# Fitting a minibinder to an Aspergillus GOLD domain protein

An exposed β-strand poses a chemical problem. Its backbone offers hydrogen bonds that almost any other strand could supply, so a binder must get its specificity from side chains that suit the surrounding mix of aromatic, aliphatic and charged groups. Here that surface belongs to a GOLD domain-containing protein from Aspergillus, and the binder has 68 residues. All structures and outcomes come from a structure prediction model, and no binding was measured.

Target sequence: MNFLLFLLVGLLQVVSAARSGTYHCGWSPNDAWITTDADFLADTGIQQYRFSKQTGLHYYDYHIEIQVATTPGPIGGTYYFRDATDSYSLTAILPGYHEVAFDTTDPYIIDVHVVEG

Starting binder: MSTEELMDLSKKVARKIRESLDPEKERIIYSFFDELKRTLTIIIQIKEGDKKRVEEYEFTEEQILALQ

Modelled complex:
């Protein structure tokens, strides 16, 4: 499965070249938005996230929602959203609201890993 | 309308679209509200037997308002 979003490079962004970790986005059973810490924000541009399971008829119930800040801004490159079984990648993430759906149910953690492009 | 209000509305529009889909064949796998362009992008995965394909839709501010 390929999501390809072409980045329209608008304006000044300082791209951090040193990426060295995986950021764990835990499940939020009360649907609360979680504010990222300074390292998470600096390495990804993600200001807030919410990982939730919605009940429904179909097996596509897990979603990670992210709010990507305009400042410091997203990091140029590829974002991997991974759980135990699946990995989705997005290229050219832009400021704004994003939502990614997953089939998987376990574990209740989505890892965010950025590879500078 | 403010960008924040339009973003909140775009989430409601995305949910309405999701609720209109046939859950055995179609699902939204990605949605994105672009704060600069003020557009909503939705990618829908469509299952056709053992095969899957995707369709991408982009909605302008006027279209978001019309779908609310």
């Amino acid at each position: 499965m390929n999501f390809l979003l072409f980045l329209l490079v608008g304006l000044l962004q300082v791209v951090s070249a040193a990426r060295s970790g995986t950021y764990h986005c835990g499940w939020s059973p009360n649907d609360a938005w979680i504010t990222t810490d300074a390292d998470f924000l600096a390495d990804t541009g993600i200001q807030q996230y919410r990982f939730s399971k919605q009940t429904g008829l179909h097996y596509y119930d897990y979603h990670i929602e992210i709010q990507v800040a305009t400042t410091p801004g997203p990091i140029g490159g590829t974002y991997y959203f991974r759980d135990a079984t699946d990995s989705y990648s997005l290229t050219a993430i832009l400021p704004g609201y994003h939502e990614v759906a997953f089939d998987t149910t376990d574990p209740y953690i989505i890892d965010v890993h950025v590879v500078e492009g | 309308m403010s960008t924040e209000e339009l973003m909140d509305l775009s989430k409601k529009v995305a949910r309405k679209i999701r609720e209109s889909l046939d859950p055995e064949k179609e699902r939204i796998i990605y949605s994105f509200f672009d704060e600069l362009k003020r557009t909503l992008t939705i990618i829908i995965q469509i299952k056709e037997g053992d095969k899957k394909r995707v369709e991408e839709y982009e909605f302008t501010e006027e279209q978001i308002l019309a779908l609310q």

The binder's first strand pairs with the target's strand from Tyr97 to Ala101, and its first helix lies alongside. Each round mutates the best design so far, called the reference, and is compared with it.

## Round 1: Tyr30 to Ile

Binder Tyr30, on the first strand, rests against target Leu90, His98 and Val100 and hydrogen-bonds to His98. With Ile, predicted affinity falls sharply, and the binder cannot be placed reliably. Ile is hydrophobic and suits strands, but probably lacks the reach and hydrogen bonding this site needs.

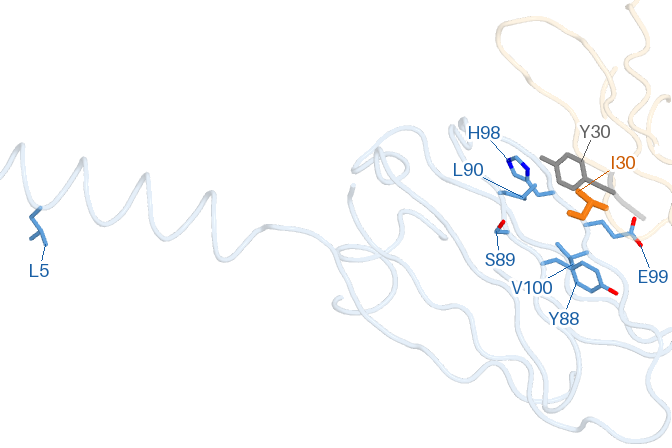
Binder Tyr30 (gray) to Ile (orange), with target residues in blue, including Leu90, His98 and Val100. In every panel, a dashed line is a polar contact in that particular model; the text goes by what most predictions agree on, which may be fewer bonds.

## Round 2: Tyr30 to His, Phe32 to Gly

Binder Tyr30 meets target Leu90, His98 and Val100, while Phe32, on the same face of the strand, touches target Leu94 and His98. The pair of mutations brings a large predicted loss and leaves the binding mode uncertain. A smaller ring and a deleted side chain could each weaken the packing, and their effects cannot be separated.

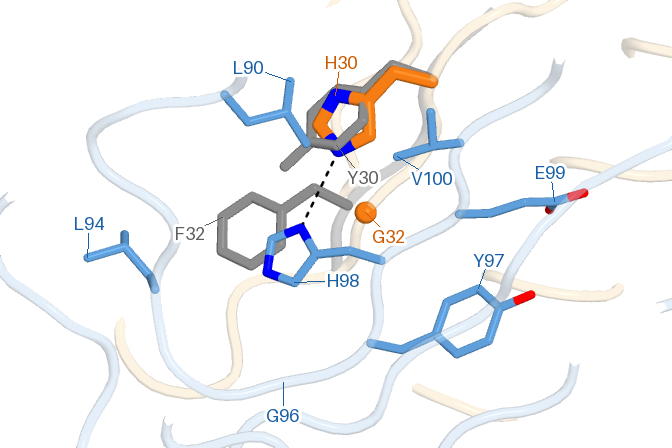
Tyr30 to His and Phe32 to Gly, near target Leu90, Leu94, His98 and Val100.

## Round 3: Phe33 to Tyr

Binder Phe33, on the first strand, forms a backbone hydrogen bond with target Tyr97. Tyr is inferior by the score. The backbone bond survives, so the contacts do not explain the loss.

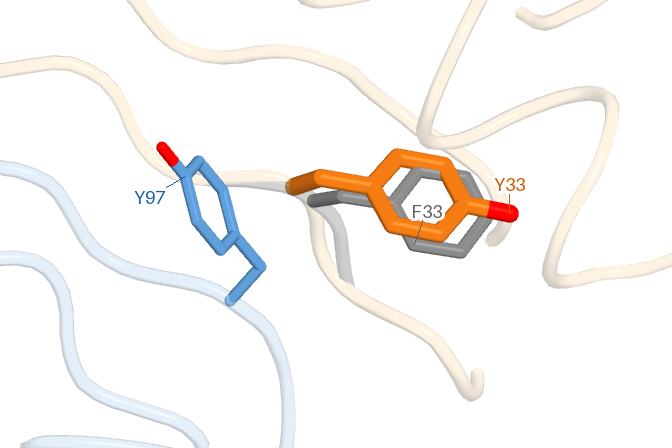
Phe33 to Tyr, beside target Tyr97.

## Round 4: Phe32 to Pro, Glu35 to Asp

Binder Phe32 contacts target Leu94 and His98. Glu35, in the following loop, hydrogen-bonds to target Gln67 and touches Gly96. Together the mutations are predicted to impair binding severely, and no dependable arrangement emerges. Pro lacks a backbone NH and may distort the strand, although the shorter Asp could also contribute.

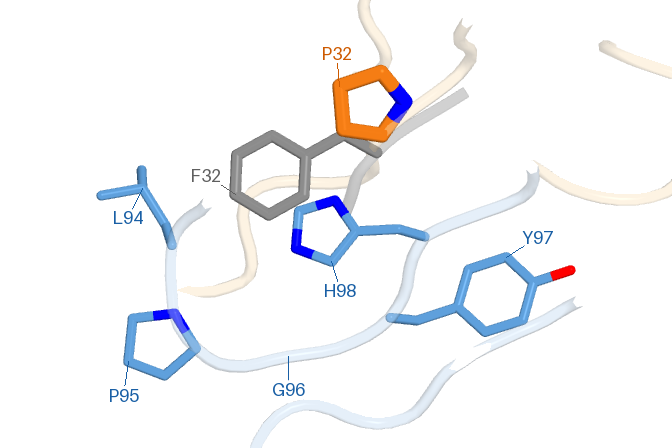
Phe32 to Pro, near target Leu94, Gly96 and His98.

## Round 5: Phe32 to Met

Only binder Phe32, the partner of target Leu94 and His98, changes here. Predicted affinity drops steeply, and the binder's position becomes unclear. Met is similarly hydrophobic, which suggests that the flat, rigid shape of the ring matters.

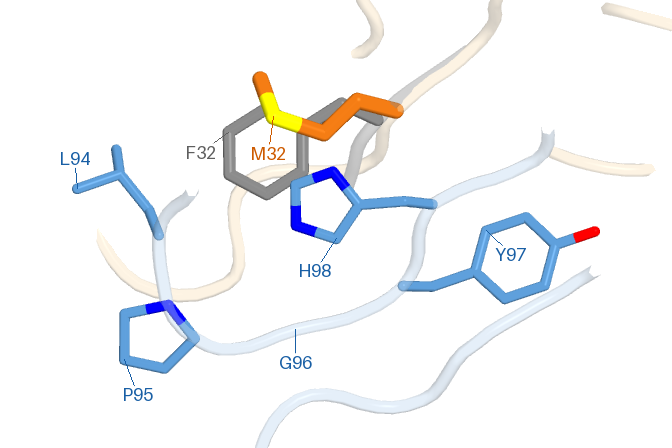
Phe32 to Met, near target Leu94 and His98.

## Round 6: Phe32 to Pro, Phe33 to Val

Binder Phe32 lies against target Leu94 and His98, and Phe33 pairs with the backbone of target Tyr97. The variant is far inferior by the score, with no trustworthy docking. Val can still make backbone bonds, so replacing the ring at 32 with Pro is the likelier cause, though neither mutation is tested alone.

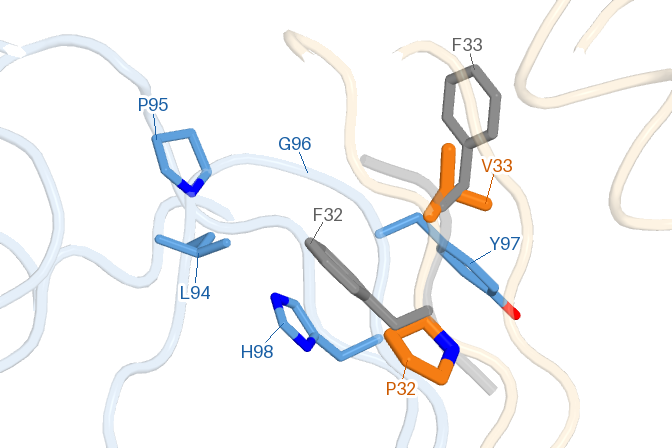
Phe32 to Pro and Phe33 to Val, laid onto the reference's pose near target Leu94, Tyr97 and His98.

## Round 7: Tyr30 to Ala, Phe32 to Leu

Both binder rings touch target His98, with Tyr30 also reaching Leu90 and Val100, and Phe32 reaching Leu94. The result is a heavy predicted loss and an unresolved interface. Smaller aliphatic side chains presumably cannot cover this patch.

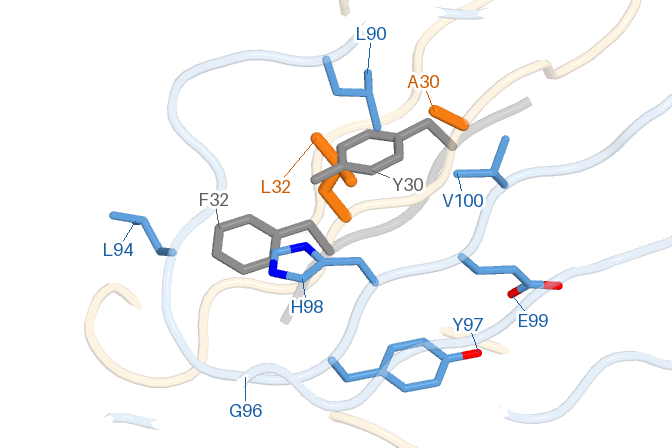
Tyr30 to Ala and Phe32 to Leu, near target Leu90, Leu94, His98 and Val100.

## Round 8: Phe32 to Met, Glu35 to Asp

Binder Phe32 meets target Leu94 and His98, and Glu35 meets target Gln67 and Gly96. Predicted affinity falls a long way, and the placement is unreliable. Met alone had this effect in round 5, so Asp offers no rescue, and its own effect is unknown.

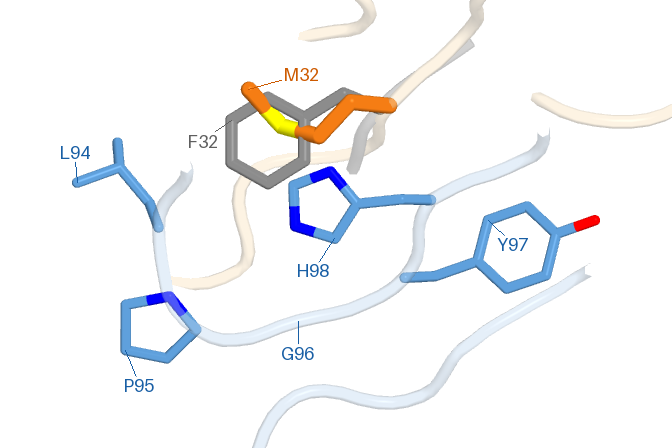
Phe32 to Met, beside target Leu94, Gly96 and His98.

## Round 9: Tyr30 to Asn

Binder Tyr30 combines contact with target Leu90 and Val100 with a hydrogen bond to His98. Asn is predicted to impair binding greatly, and the model settles on no clear complex. Taken with round 1, this suggests that neither a small polar group nor an aliphatic one can replace the tyrosine.

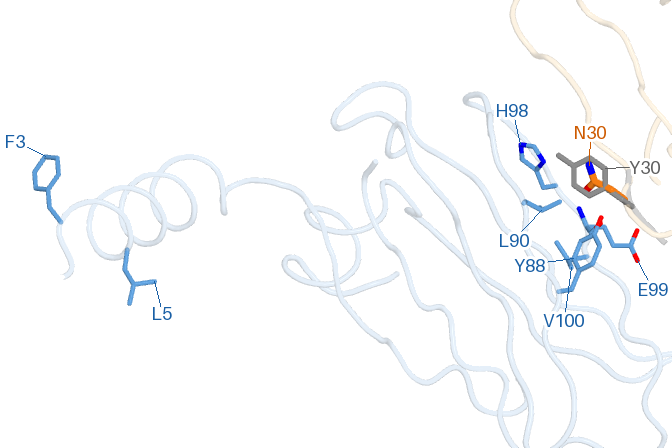
Tyr30 to Asn, near target Tyr88, Leu90, His98 and Val100.

## Round 10: Tyr30 to Leu, Phe32 to Asn

Binder Tyr30 and Phe32 together cover target Leu90, Leu94, His98 and Val100. This variant is much inferior by the score, and its contacts cannot be read with confidence. Losing both rings is the likely reason. The starting design remains the reference.

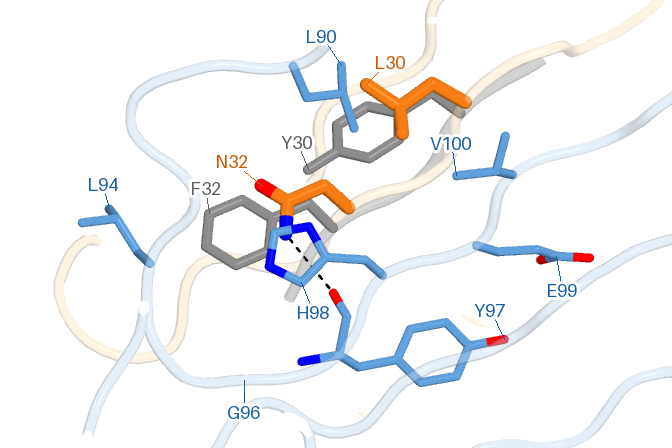
Tyr30 to Leu and Phe32 to Asn, near target Leu90, Leu94, His98 and Val100.

## Round 11: Met7 to Tyr, Gln45 to Glu

Binder Met7, on the first helix, leans on target Tyr97, while Gln45, on the second strand, only grazes target Tyr60. Predicted affinity rises, and both mutations enter the reference.

Tyr7 keeps the Tyr97 contact and adds a hydrogen bond to target Glu65, whereas Glu45 has no lasting target partner. The binder also shifts. Its Phe33 now lies against Tyr97, and its Lys11 leaves Tyr97 for a salt bridge with Glu65, close to the like charge of target Arg50. Tyr7 is a plausible source of the gain, but it is not tested without Glu45.

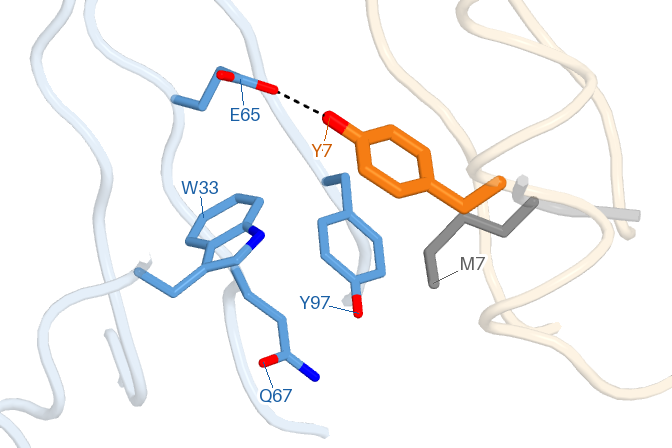
Met7 to Tyr, near target Trp33, Glu65, Gln67 and Tyr97.

## Round 12: Tyr7 to Trp

Binder Tyr7 touches target Tyr97 and hydrogen-bonds to Glu65. Trp gives a predicted loss, so Tyr stays. The larger ring contacts target Trp33 and Tyr97 but makes no bond to Glu65, suggesting that the hydroxyl is worth more here than extra aromatic surface.

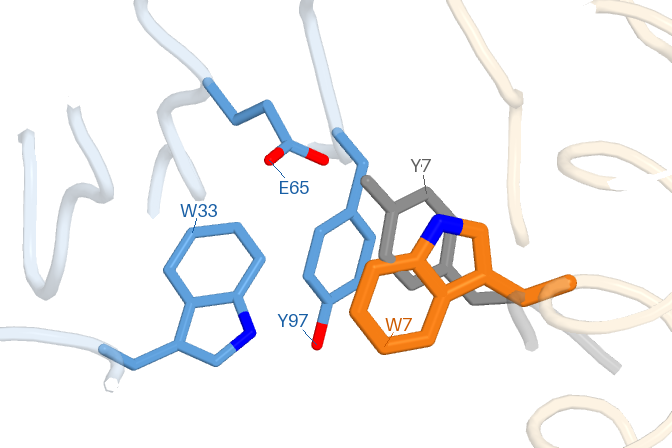
Tyr7 to Trp, near target Trp33, Glu65 and Tyr97.

## Round 13: Arg27 to His

In the current reference, binder Arg27, on the first strand, forms a salt bridge with target Asp103. His is predicted to improve binding and is carried forward.

The new ring nestles against target Tyr59 and Tyr60. Binder Glu45 gains a hydrogen bond to Tyr60, while binder Glu35 loses its contacts with target Gln67 and Tyr97. Ring packing may outweigh the salt bridge, since water competes for exposed charges, but the other changes complicate that reading.

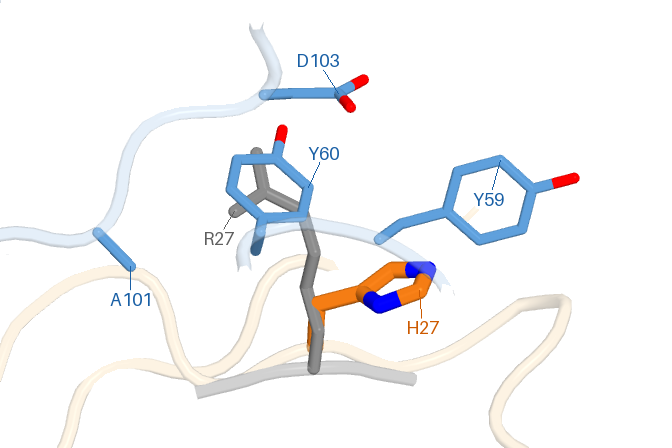
Arg27 to His, near target Tyr59, Tyr60 and Asp103.

## Round 14: Ile29 to Arg

Binder Ile29, on the first strand, touches target Tyr60 and pairs with the backbone of Ala101. The Arg variant is superior by the score and becomes the reference.

Arg29 keeps both interactions and adds contact with target Tyr88, a salt bridge with Asp86, and hydrogen bonds to the backbone of Ser87 and Ala101. Binder Glu45 loses its bond to Tyr60. The gain probably comes from a long side chain that lies along aromatic rings and delivers its charge to a cluster of acceptors.

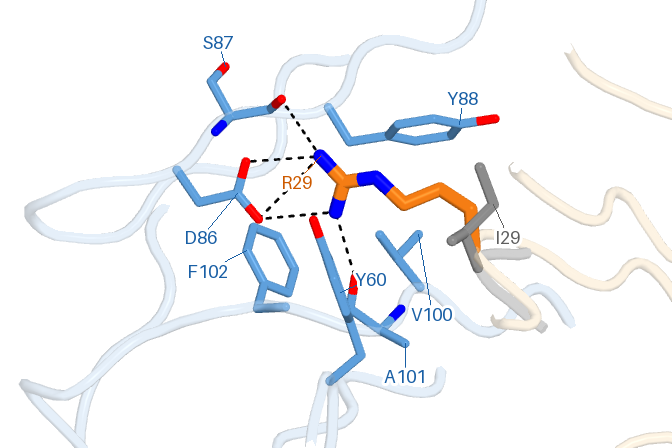
Ile29 to Arg, near target Tyr60, Asp86, Ser87, Tyr88 and Ala101.

## Round 15: Arg29 to Tyr

Binder Arg29 engages target Tyr60, Asp86, Ser87, Tyr88 and Ala101. With Tyr, predicted affinity falls, and Arg is retained. Only the Tyr88 contact and the backbone pairing with Ala101 remain. As with Ile, hydrophobic contact appears to be no substitute for arginine's polar network.

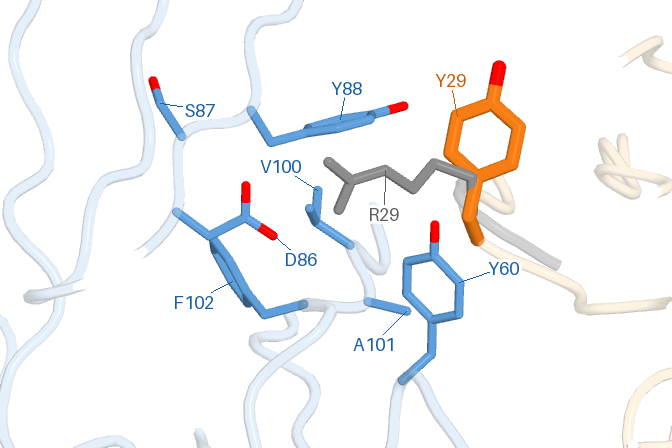
Arg29 to Tyr, near target Tyr60, Asp86, Ser87, Tyr88 and Ala101.

## Round 16: Phe33 to Trp

Binder Phe33 now meets target Tyr97 through both backbone pairing and packing. Trp is predicted to impair binding, so Phe stays. Both interactions persist, leaving the loss unexplained, although Tyr and Trp may each be too bulky here.

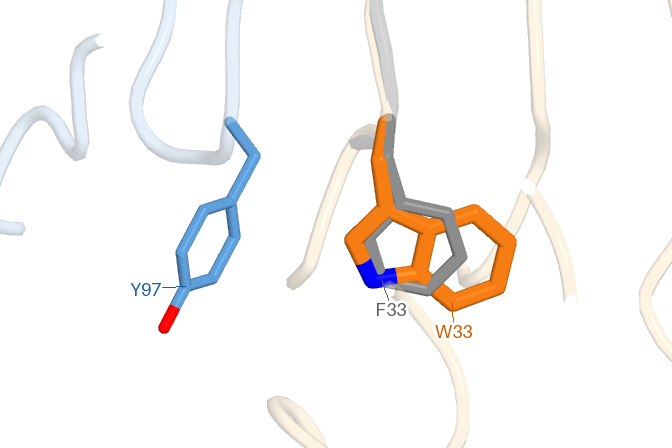
Phe33 to Trp, beside target Tyr97.

## The resulting design

The best design is that of round 14, carrying Met7 to Tyr, Arg27 to His, Ile29 to Arg and Gln45 to Glu. It is far superior to the start by the score, and its interface is predicted with confidence.

Final binder: MSTEELYDLSKKVARKIRESLDPEKEHIRYSFFDELKRTLTIIIEIKEGDKKRVEEYEFTEEQILALQ

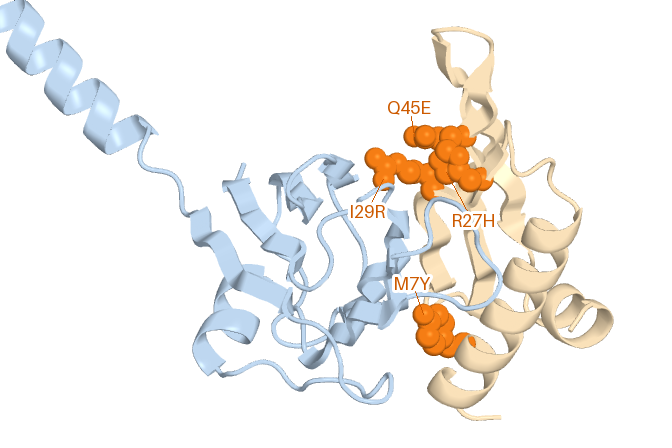
The whole final complex, with the target in pale blue, the binder in pale orange and the side chains that differ from the start as orange spheres.

## What this target wants from a binder

The predictions favor a strand whose positions 29, 31 and 33 pair with the backbone of target Ala101, Glu99 and Tyr97. They favor Tyr at binder position 30 and Phe at 32, covering target His98 and the nearby Leu90 and Leu94. Every variant that replaces either ring suffers a large predicted loss.

Around that core, the preferred binder residues are Arg29 for target Asp86 and the adjacent backbone, His27 against target Tyr60, and Tyr7 to touch target Tyr97 while bonding to Glu65. Separate contributions from binder Glu35 and Glu45 are not established.

The predictions argue against smaller or non-aromatic side chains at 30 and 32, rings larger than Phe at 33, and trading the polar contacts at 7 or 29 for aromatic bulk.